# Point mutations in a minibinder against a TOBE domain-containing protein

Target, a Flavobacteriaceae TOBE domain-containing protein or one domain of it: MSIVFVTTDSGEELMSVVIDTPESAPYLKSGNKVNVLFKETEVAVSSQKELNISLENRIAGIITHIEVGVLLSRLMLETKIGEVIAIISTMSVGQMGLVEKMNVMIMVKLNEIILAP

Starting minibinder, 82 residues: GEKRLYRVRWSATLQNKDDPSETKTFFFQKDVVLTDHSDQGKRNGAAMVKHELQQIVIAFMLRNPAFRLIKAGQSMEDLDAQ

A model of the two together, with the target as the first chain:
């Protein structure tokens, strides 16, 4: 079991946990290209840049659109790594005062980052 | 793209580093629907399935800290192909 650090094309550093060893994961060696994926439902959103919380992967973003549902809302965010979608409770959208053009931090747990060869 | 059904199979063999005769093999199979049929789209889909099943292996490794991964294999079958 290892922690893997990856750097995006824009220079963002992300980290993931894998069960692989250096021998079992040749695609994770330095210089190899991987895709970074994470589920829309596992993206947390904060109006604060710094938060004492166990969400290791943090990327600044701007809300471009909010699709408000009855219980869940879908946020579209522009970031240096591209468009990110976060699915959060509609109650949170209201309580946090989230609106279009707002600067936020998206956060994803270490174990919710998926690496694809 | 069009929705297609794929079967992902994954295996992982762990060995107790303190007792090499003690091994555990995990076998997983999950069917997924993909809309991106490119080679990269299929690799992404397989990685998402692997990640989901990997959580079970991580839970085992946390309870059994002497175990390490020694072998892994993955395959993907297009269930709509002939």
């Amino acid at each position: 079991m290892s922690i893997v650090f990856v750097t995006t094309d824009s220079g963002e550093e992300l980290m993931s946990v894998v069960i692989d060893t250096p021998e079992s994961a040749p695609y994770l060696k330095s210089g190899n290209k991987v895709n970074v994926l994470f589920k829309e439902t596992e993206v947390a959103v904060s109006s604060q840049k710094e938060l004492n919380i166990s969400l290791e992967n943090r990327i600044a973003g701007i809300i471009t659109h909010i699709e408000v549902g009855v219980l869940l809302s879908r946020l579209m965010l522009e970031t240096k790594i591209g468009e990110v979608i976060a699915i959060i409770s509609t109650m949170s959208v209201g309580q946090m005062g989230l609106v279009e053009k707002m600067n936020v931090m998206i956060m994803v747990k270490l174990n919710e980052i998926i690496l694809a060869p | 793209g069009e929705k297609r059904l794929y079967r992902v199979r994954w295996s992982a063999t762990l060995q107790n580093k303190d007792d090499p005769s003690e091994t555990k093999t995990f076998f997983f199979q999950k069917d997924v629907v993909l809309t991106d049929h490119s080679d990269q789209g299929k690799r992404n889909g397989a990685a998402m399935v692997k990640h989901e099943l990997q959580q079970i292996v991580i839970a085992f490794m946390l309870r059994n800290p002497a175990f390490r991964l020694i072998k892994a294999g993955q395959s993907m079958e297009d269930l709509d192909a002939q």

The binder meets the target mainly through its first helix. At one end of the site, binder Q40, R43, N44 and A47 face target strand residues N35, L37 and A116 and the terminal P117. In the middle, binder K50 pairs with target D20, while binder H51 lies against target N111, E112 and I114. At the other end, binder Q54 and several hydrophobic side chains gather around target loop residues I19 and M1.

Every structure and binding effect described here is a computational prediction, not a measurement. Each candidate carries one mutation in the binder and is compared with the baseline, the best design so far.

## V to Y at position 57

Binder V57, on the first helix, rests against target I19. Tyrosine here is predicted to destabilize the complex, and valine stays. The ring still touches target I19, but binder W10 and I58 no longer do, which suggests that the larger side chain crowds its neighbours away from a shared hydrophobic contact.

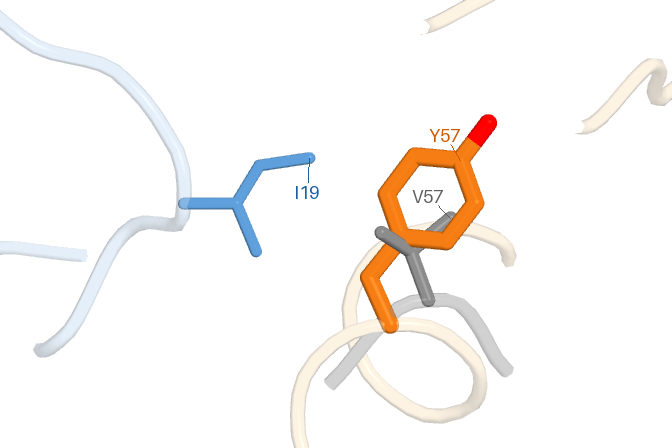
V to Y at position 57, with the old side chain in gray, the new one in orange and target I19 in blue. In every panel, a dashed line is a polar contact in that particular model; the description keeps to bonds found in a majority of the models.

## N to I at position 44

Binder N44 hydrogen-bonds to target N35 and leans on target L37. With isoleucine, the candidate is less likely to bind, by the model, and is set aside. Contact with L37 survives, but the bond to N35 disappears, as does the bond from binder Q40 to target P117. Hydrophobic contact alone apparently cannot replace the amide's polar pairing.

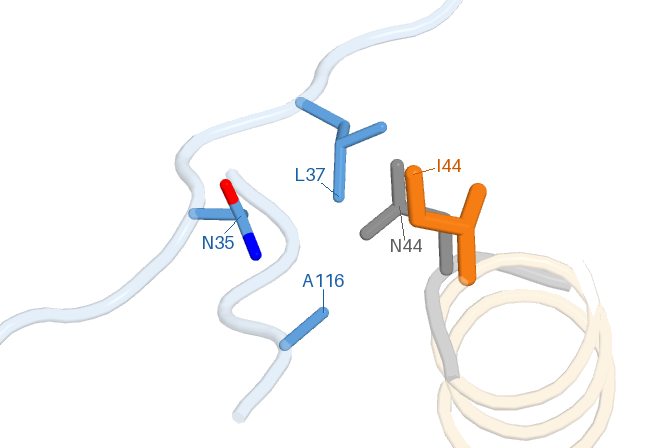
N to I at position 44, with target N35, L37 and A116.

## N to Q at position 44

Glutamine keeps the amide that binder N44 presents to target N35 and L37, on a chain one carbon longer. The mutation is predicted to destabilize the complex and is not kept. Q44 touches L37 but misses N35, and binder Q40 again loses its bond to target P117. The reach of the amide therefore seems to matter along with its chemistry.

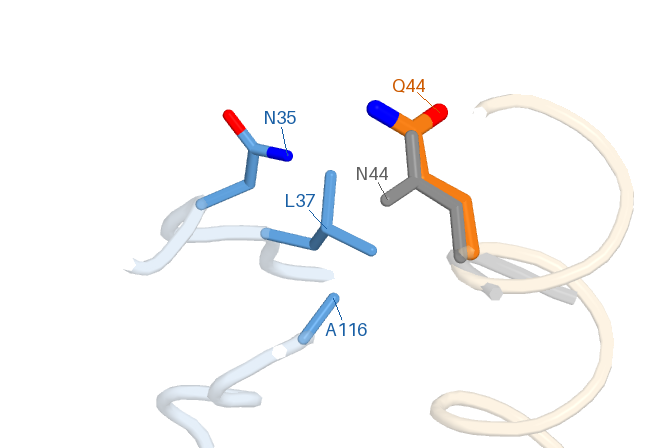
N to Q at position 44, near target N35, L37 and A116.

## K to F at position 50

Phenylalanine replaces binder K50, which forms a salt bridge with target D20. By the model, this candidate is about as likely to bind as the baseline, which stays in place. The ring settles against target I19, while binder W10 loses touch with that residue. New hydrophobic contact may roughly offset the missing charge pair.

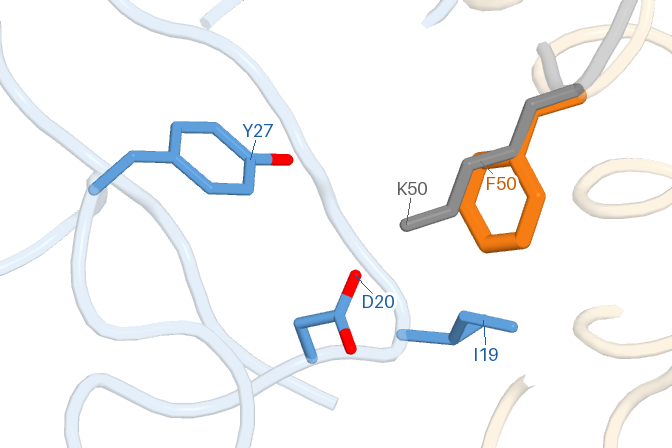
K to F at position 50, with target I19, D20 and Y27.

## K to M at position 50

Methionine offers a flexible chain like that of binder K50, without the charge that pairs with target D20. The model rates this candidate less likely to bind, so lysine remains. M50 finds no lasting partner, and binder W10, R43 and M61 lose their packing against target I19, P117 and M1, respectively. The likely cost is a salt bridge given up with nothing in return.

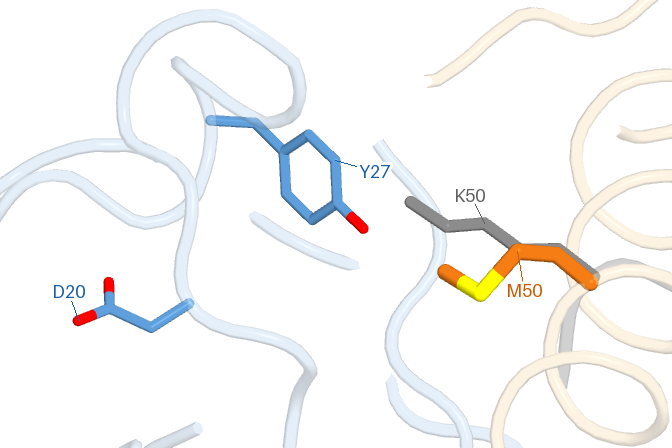
K to M at position 50, beside target D20 and Y27.

## A to M at position 47

Binder A47, a small helix residue, touches target A116. Methionine leaves the predicted stability of the complex about the same and is not adopted. It reaches target P117 as well as A116, and hydrogen bonds appear from binder Q40 to target N35 and from binder Q55 to target N111. Binder N44 loses its bond to target N35, however, so the changes may cancel.

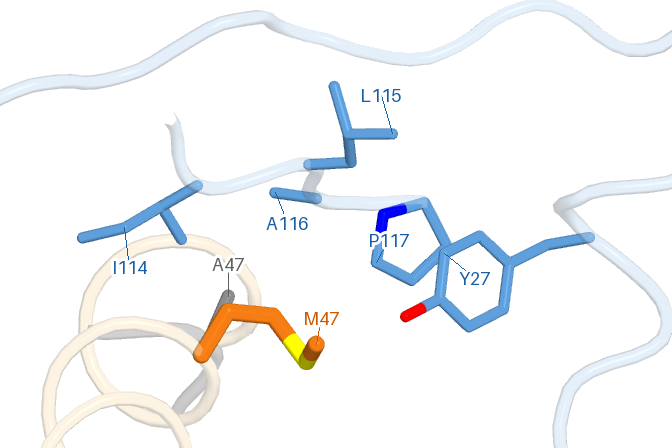
A to M at position 47, among target Y27, I114, L115, A116 and P117.

## R to I at position 43

Binder R43 lies against target P117 and hydrogen-bonds to its backbone. Isoleucine makes binding neither more nor less likely, by the model, and the baseline is unchanged. I43 keeps the packing without the hydrogen bond, and binder N44 loses its bond to target N35. Nonpolar contact with the proline may be much of what position 43 supplies, though the contacts do not explain why the lost bonds cost so little.

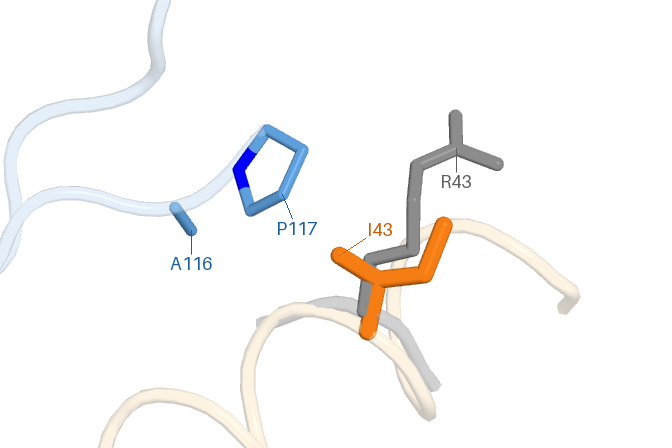
R to I at position 43, with target A116 and P117.

## A to W at position 47

Tryptophan puts a large ring system where binder A47 touches only target A116. The mutation is predicted to stabilize the complex, and this candidate becomes the baseline. W47 lies against target Y27, A116 and P117 and hydrogen-bonds to that tyrosine, although binder W10 loses contact with target I19. The indole probably covers surface that alanine leaves open, while offering a polar group that methionine lacks.

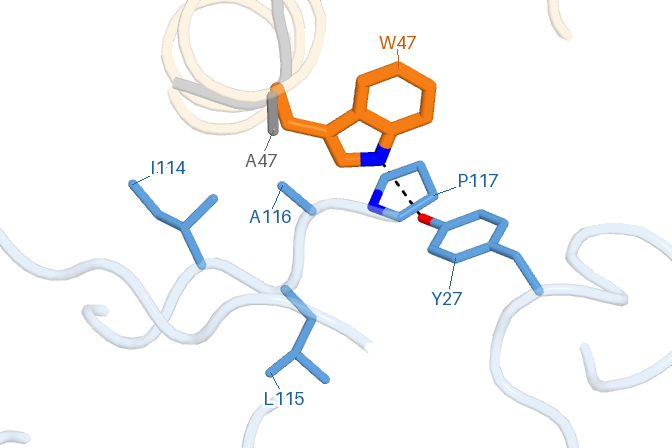
A to W at position 47, among target Y27, I114, L115, A116 and P117.

## R to Y at position 43

On the baseline carrying W47, tyrosine replaces binder R43, which still touches target P117 and bonds to its backbone. The candidate is far less likely to bind, by the model, and is dropped. No reliable placement of the binder emerges, so contacts cannot explain the result. One possibility is that a rigid ring fits poorly where arginine or isoleucine can be accommodated.

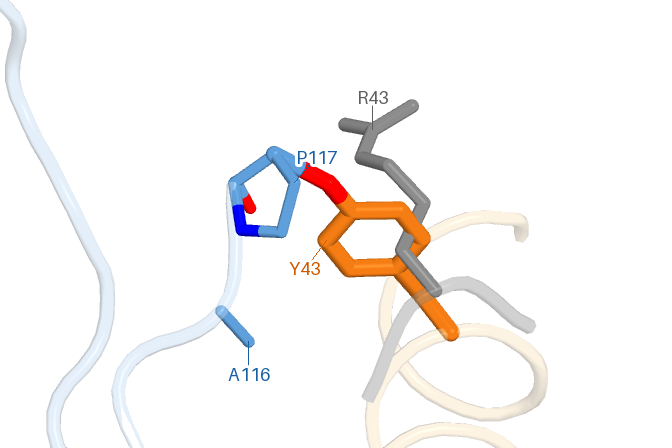
R to Y at position 43, with target A116 and P117.

## Q to W at position 40

Binder Q40, early in the first helix, hydrogen-bonds to the backbone of target P117. Tryptophan is predicted to destabilize the complex severely, and glutamine stays. W40 rests on target N35 without bonding to P117, and binder W47 loses its bond to target Y27. The bulky ring may both remove a polar anchor and disturb the fit nearby.

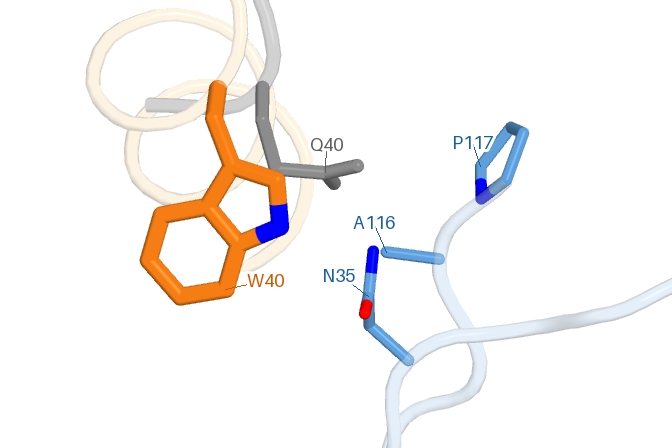
Q to W at position 40, near target N35, A116 and P117.

## Q to M at position 40

Methionine is close in size to binder Q40 but lacks the amide that bonds to target P117. Binding becomes much less likely in the model, so the baseline stands. M40 only grazes target N35. Since both a slender and a bulky replacement fare badly, loss of the amide is a likelier common cause than size.

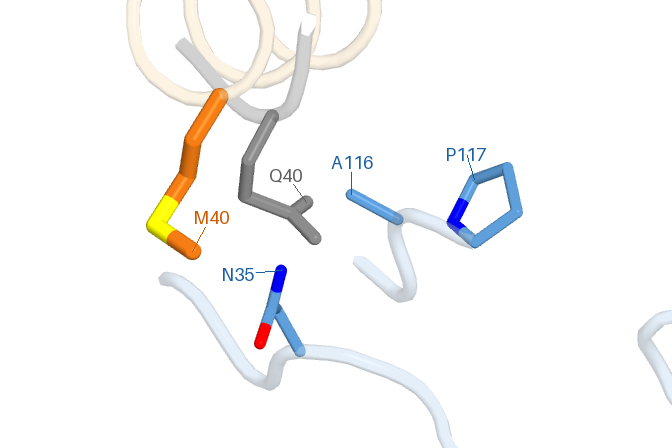
Q to M at position 40, near target N35, A116 and P117.

## A to F at position 72

Binder A72 sits on the third strand and has no consistent contact with the target. With phenylalanine, the candidate is more likely to bind, by the model, and F72 joins W47 in the baseline. The ring reaches target I19, D20 and S24, and binder K50 gains a hydrogen bond to target Y27. Phenylalanine appears to span a gap between the binder's sheet and this target loop.

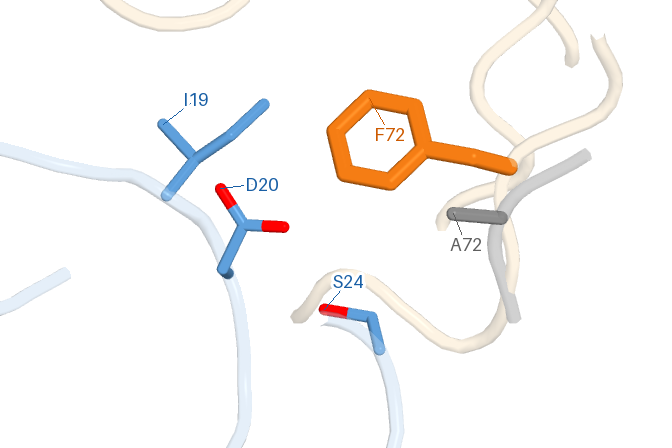
A to F at position 72, with target I19, D20 and S24.

## Q to L at position 54

In the current baseline, binder Q54 hydrogen-bonds to the backbone of target V17 and I19 and touches target V18 and I19. Leucine brings a large predicted destabilization and is rejected. It merely brushes I19, and binder K50 loses its bond to target Y27, although binder L69 picks up target T21. Despite the hydrophobic surroundings, the target backbone here seems to need a polar partner.

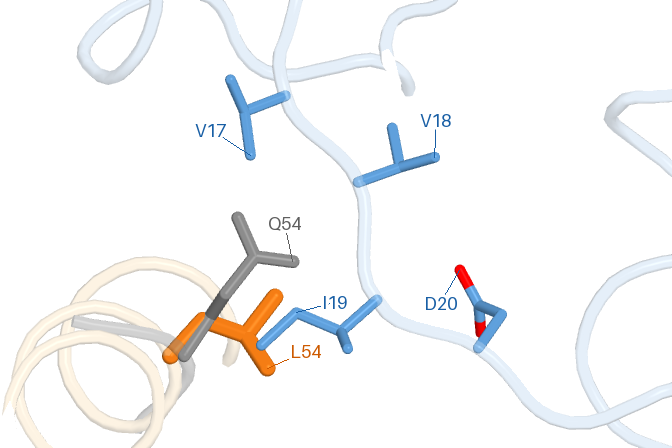
Q to L at position 54, alongside target V17, V18, I19 and D20.

## F to Y at position 27

This mutation adds a hydroxyl to binder F27, a second-strand residue with no persistent target contact. The complex is predicted to be about as stable as before, and phenylalanine is retained. The new tyrosine does not engage the target either, probably because the position lies outside the interface.

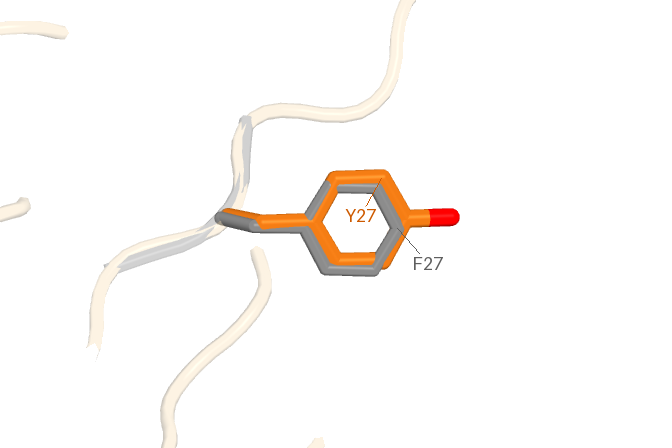
F to Y at binder position 27, with no target residue close enough to be drawn.

## Q to F at position 54

Phenylalanine replaces binder Q54, whose amide bonds to the backbone of target V17 and I19. By the model, the candidate is less likely to bind, and glutamine stays. The ring contacts target V17, V18 and I19 without those bonds. Binder H51 and Q55 gain bonds to target E112 and binder W47 reaches target I114, but binder N44 loses its bond to target N35 and binder I58 leaves target I19. The added contacts may explain why the penalty is smaller than with leucine.

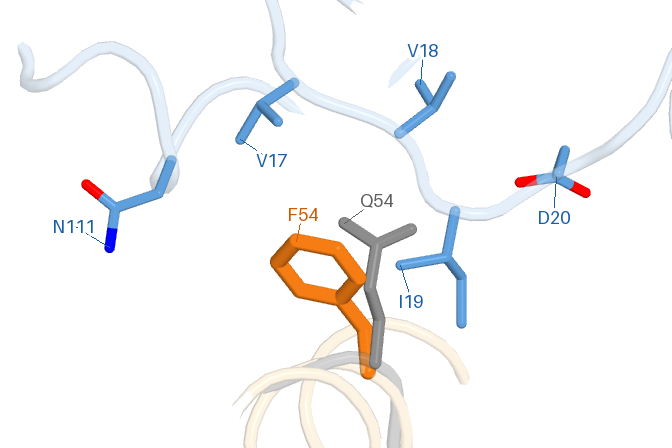
Q to F at position 54, with target V17, V18, I19, D20 and N111.

## M to F at position 48

Binder M48, on the first helix, lies against target L37, K39 and I114 in the baseline. Phenylalanine has little effect on predicted stability and is not carried forward. It keeps those contacts and adds target F38, while binder W47 gains target I114 and binder N44 loses its bond to target N35. This patch seems to accept either hydrophobic side chain, with extra packing perhaps balancing the lost bond.

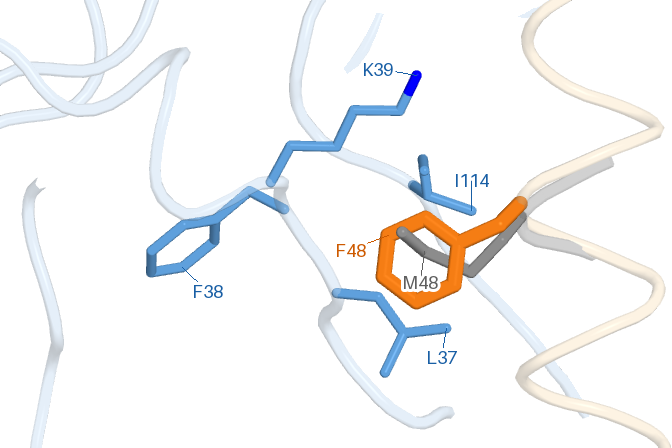
M to F at position 48, with target L37, F38, K39 and I114.

## F to H at position 72

Histidine puts a smaller, more polar ring where binder F72 covers target I19, D20 and S24. The mutation is predicted to destabilize the complex, so F72 remains. H72 bonds to the backbone of S24 but gives up the packing. Binder Q55 gains a bond to target N111, while binder K50 loses its bond to target Y27. Hydrophobic coverage of the loop appears to be worth more than the new polar contacts.

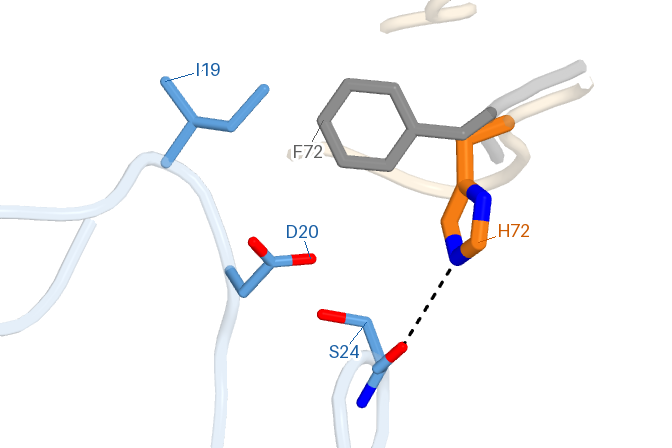
F to H at position 72, beside target I19, D20 and S24.

## F to N at position 72

Asparagine substitutes a short amide for the binder ring that rests on target I19, D20 and S24. The model makes this candidate far less likely to bind, and the baseline holds. N72 bonds to target D20 and binder Q55 to target N111, but the ring's packing is gone. Binder M48 also leaves target L37 and K39, and binder K50 loses its bond to target Y27. Removing the ring altogether may loosen the interface well beyond the loop.

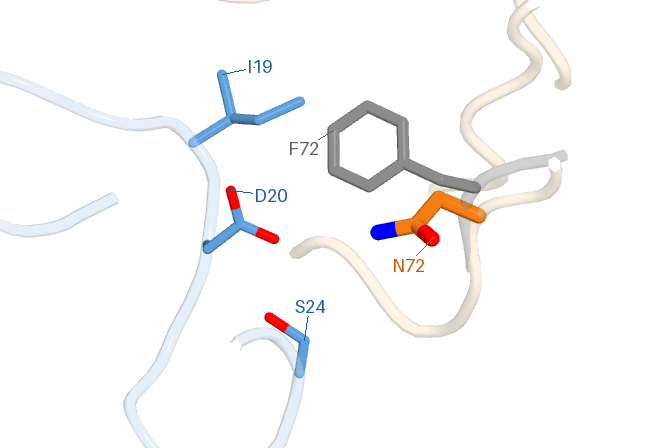
F to N at position 72, beside target I19, D20 and S24.

## The final design

The best design combines A to W at position 47 with A to F at position 72. By the model, it is far more likely to bind than the starting design, and its interface is predicted with confidence.

Final sequence: GEKRLYRVRWSATLQNKDDPSETKTFFFQKDVVLTDHSDQGKRNGAWMVKHELQQIVIAFMLRNPAFRLIKFGQSMEDLDAQ

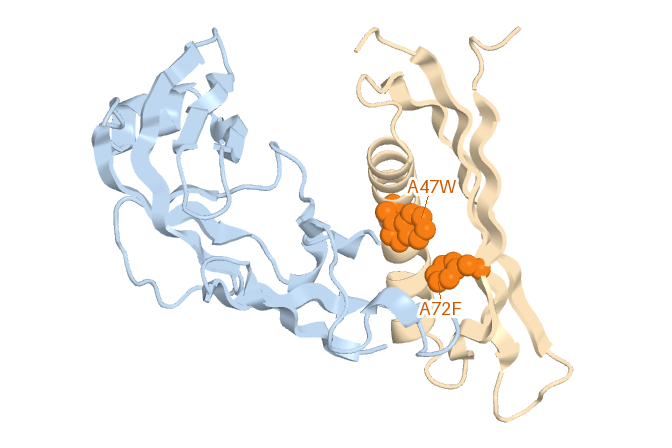
The whole final complex, with the target in pale blue, the binder in pale orange and the mutated binder side chains W47 and F72 as orange spheres.

## What this target wants from a binder

The predictions favor large aromatic side chains at two binder positions: tryptophan at 47, against target Y27, A116 and P117, and phenylalanine at 72, over target I19, D20 and S24. Methionine at 47 brings no gain, and smaller polar residues at 72 are disfavored even though they form hydrogen bonds.

They also favor keeping the binder's amides: Q40 for the backbone of target P117, N44 for target N35, and Q54 for the backbone of target V17 and I19. Every replacement tried at these positions lowers predicted stability. Binder V57, I58, M61 and L69 supply hydrophobic contact around target I19, and binder H51 and Q55 bond to the backbone of target N111, though of these only position 57 is tested.

There is some latitude elsewhere in the binder, where position 43 accepts arginine or isoleucine, 48 methionine or phenylalanine, and 50 lysine or phenylalanine. The predictions argue against tyrosine at 43 or 57, methionine at 50, a longer amide at 44, and any exchange of the amides at 40, 44 and 54 for hydrophobic side chains.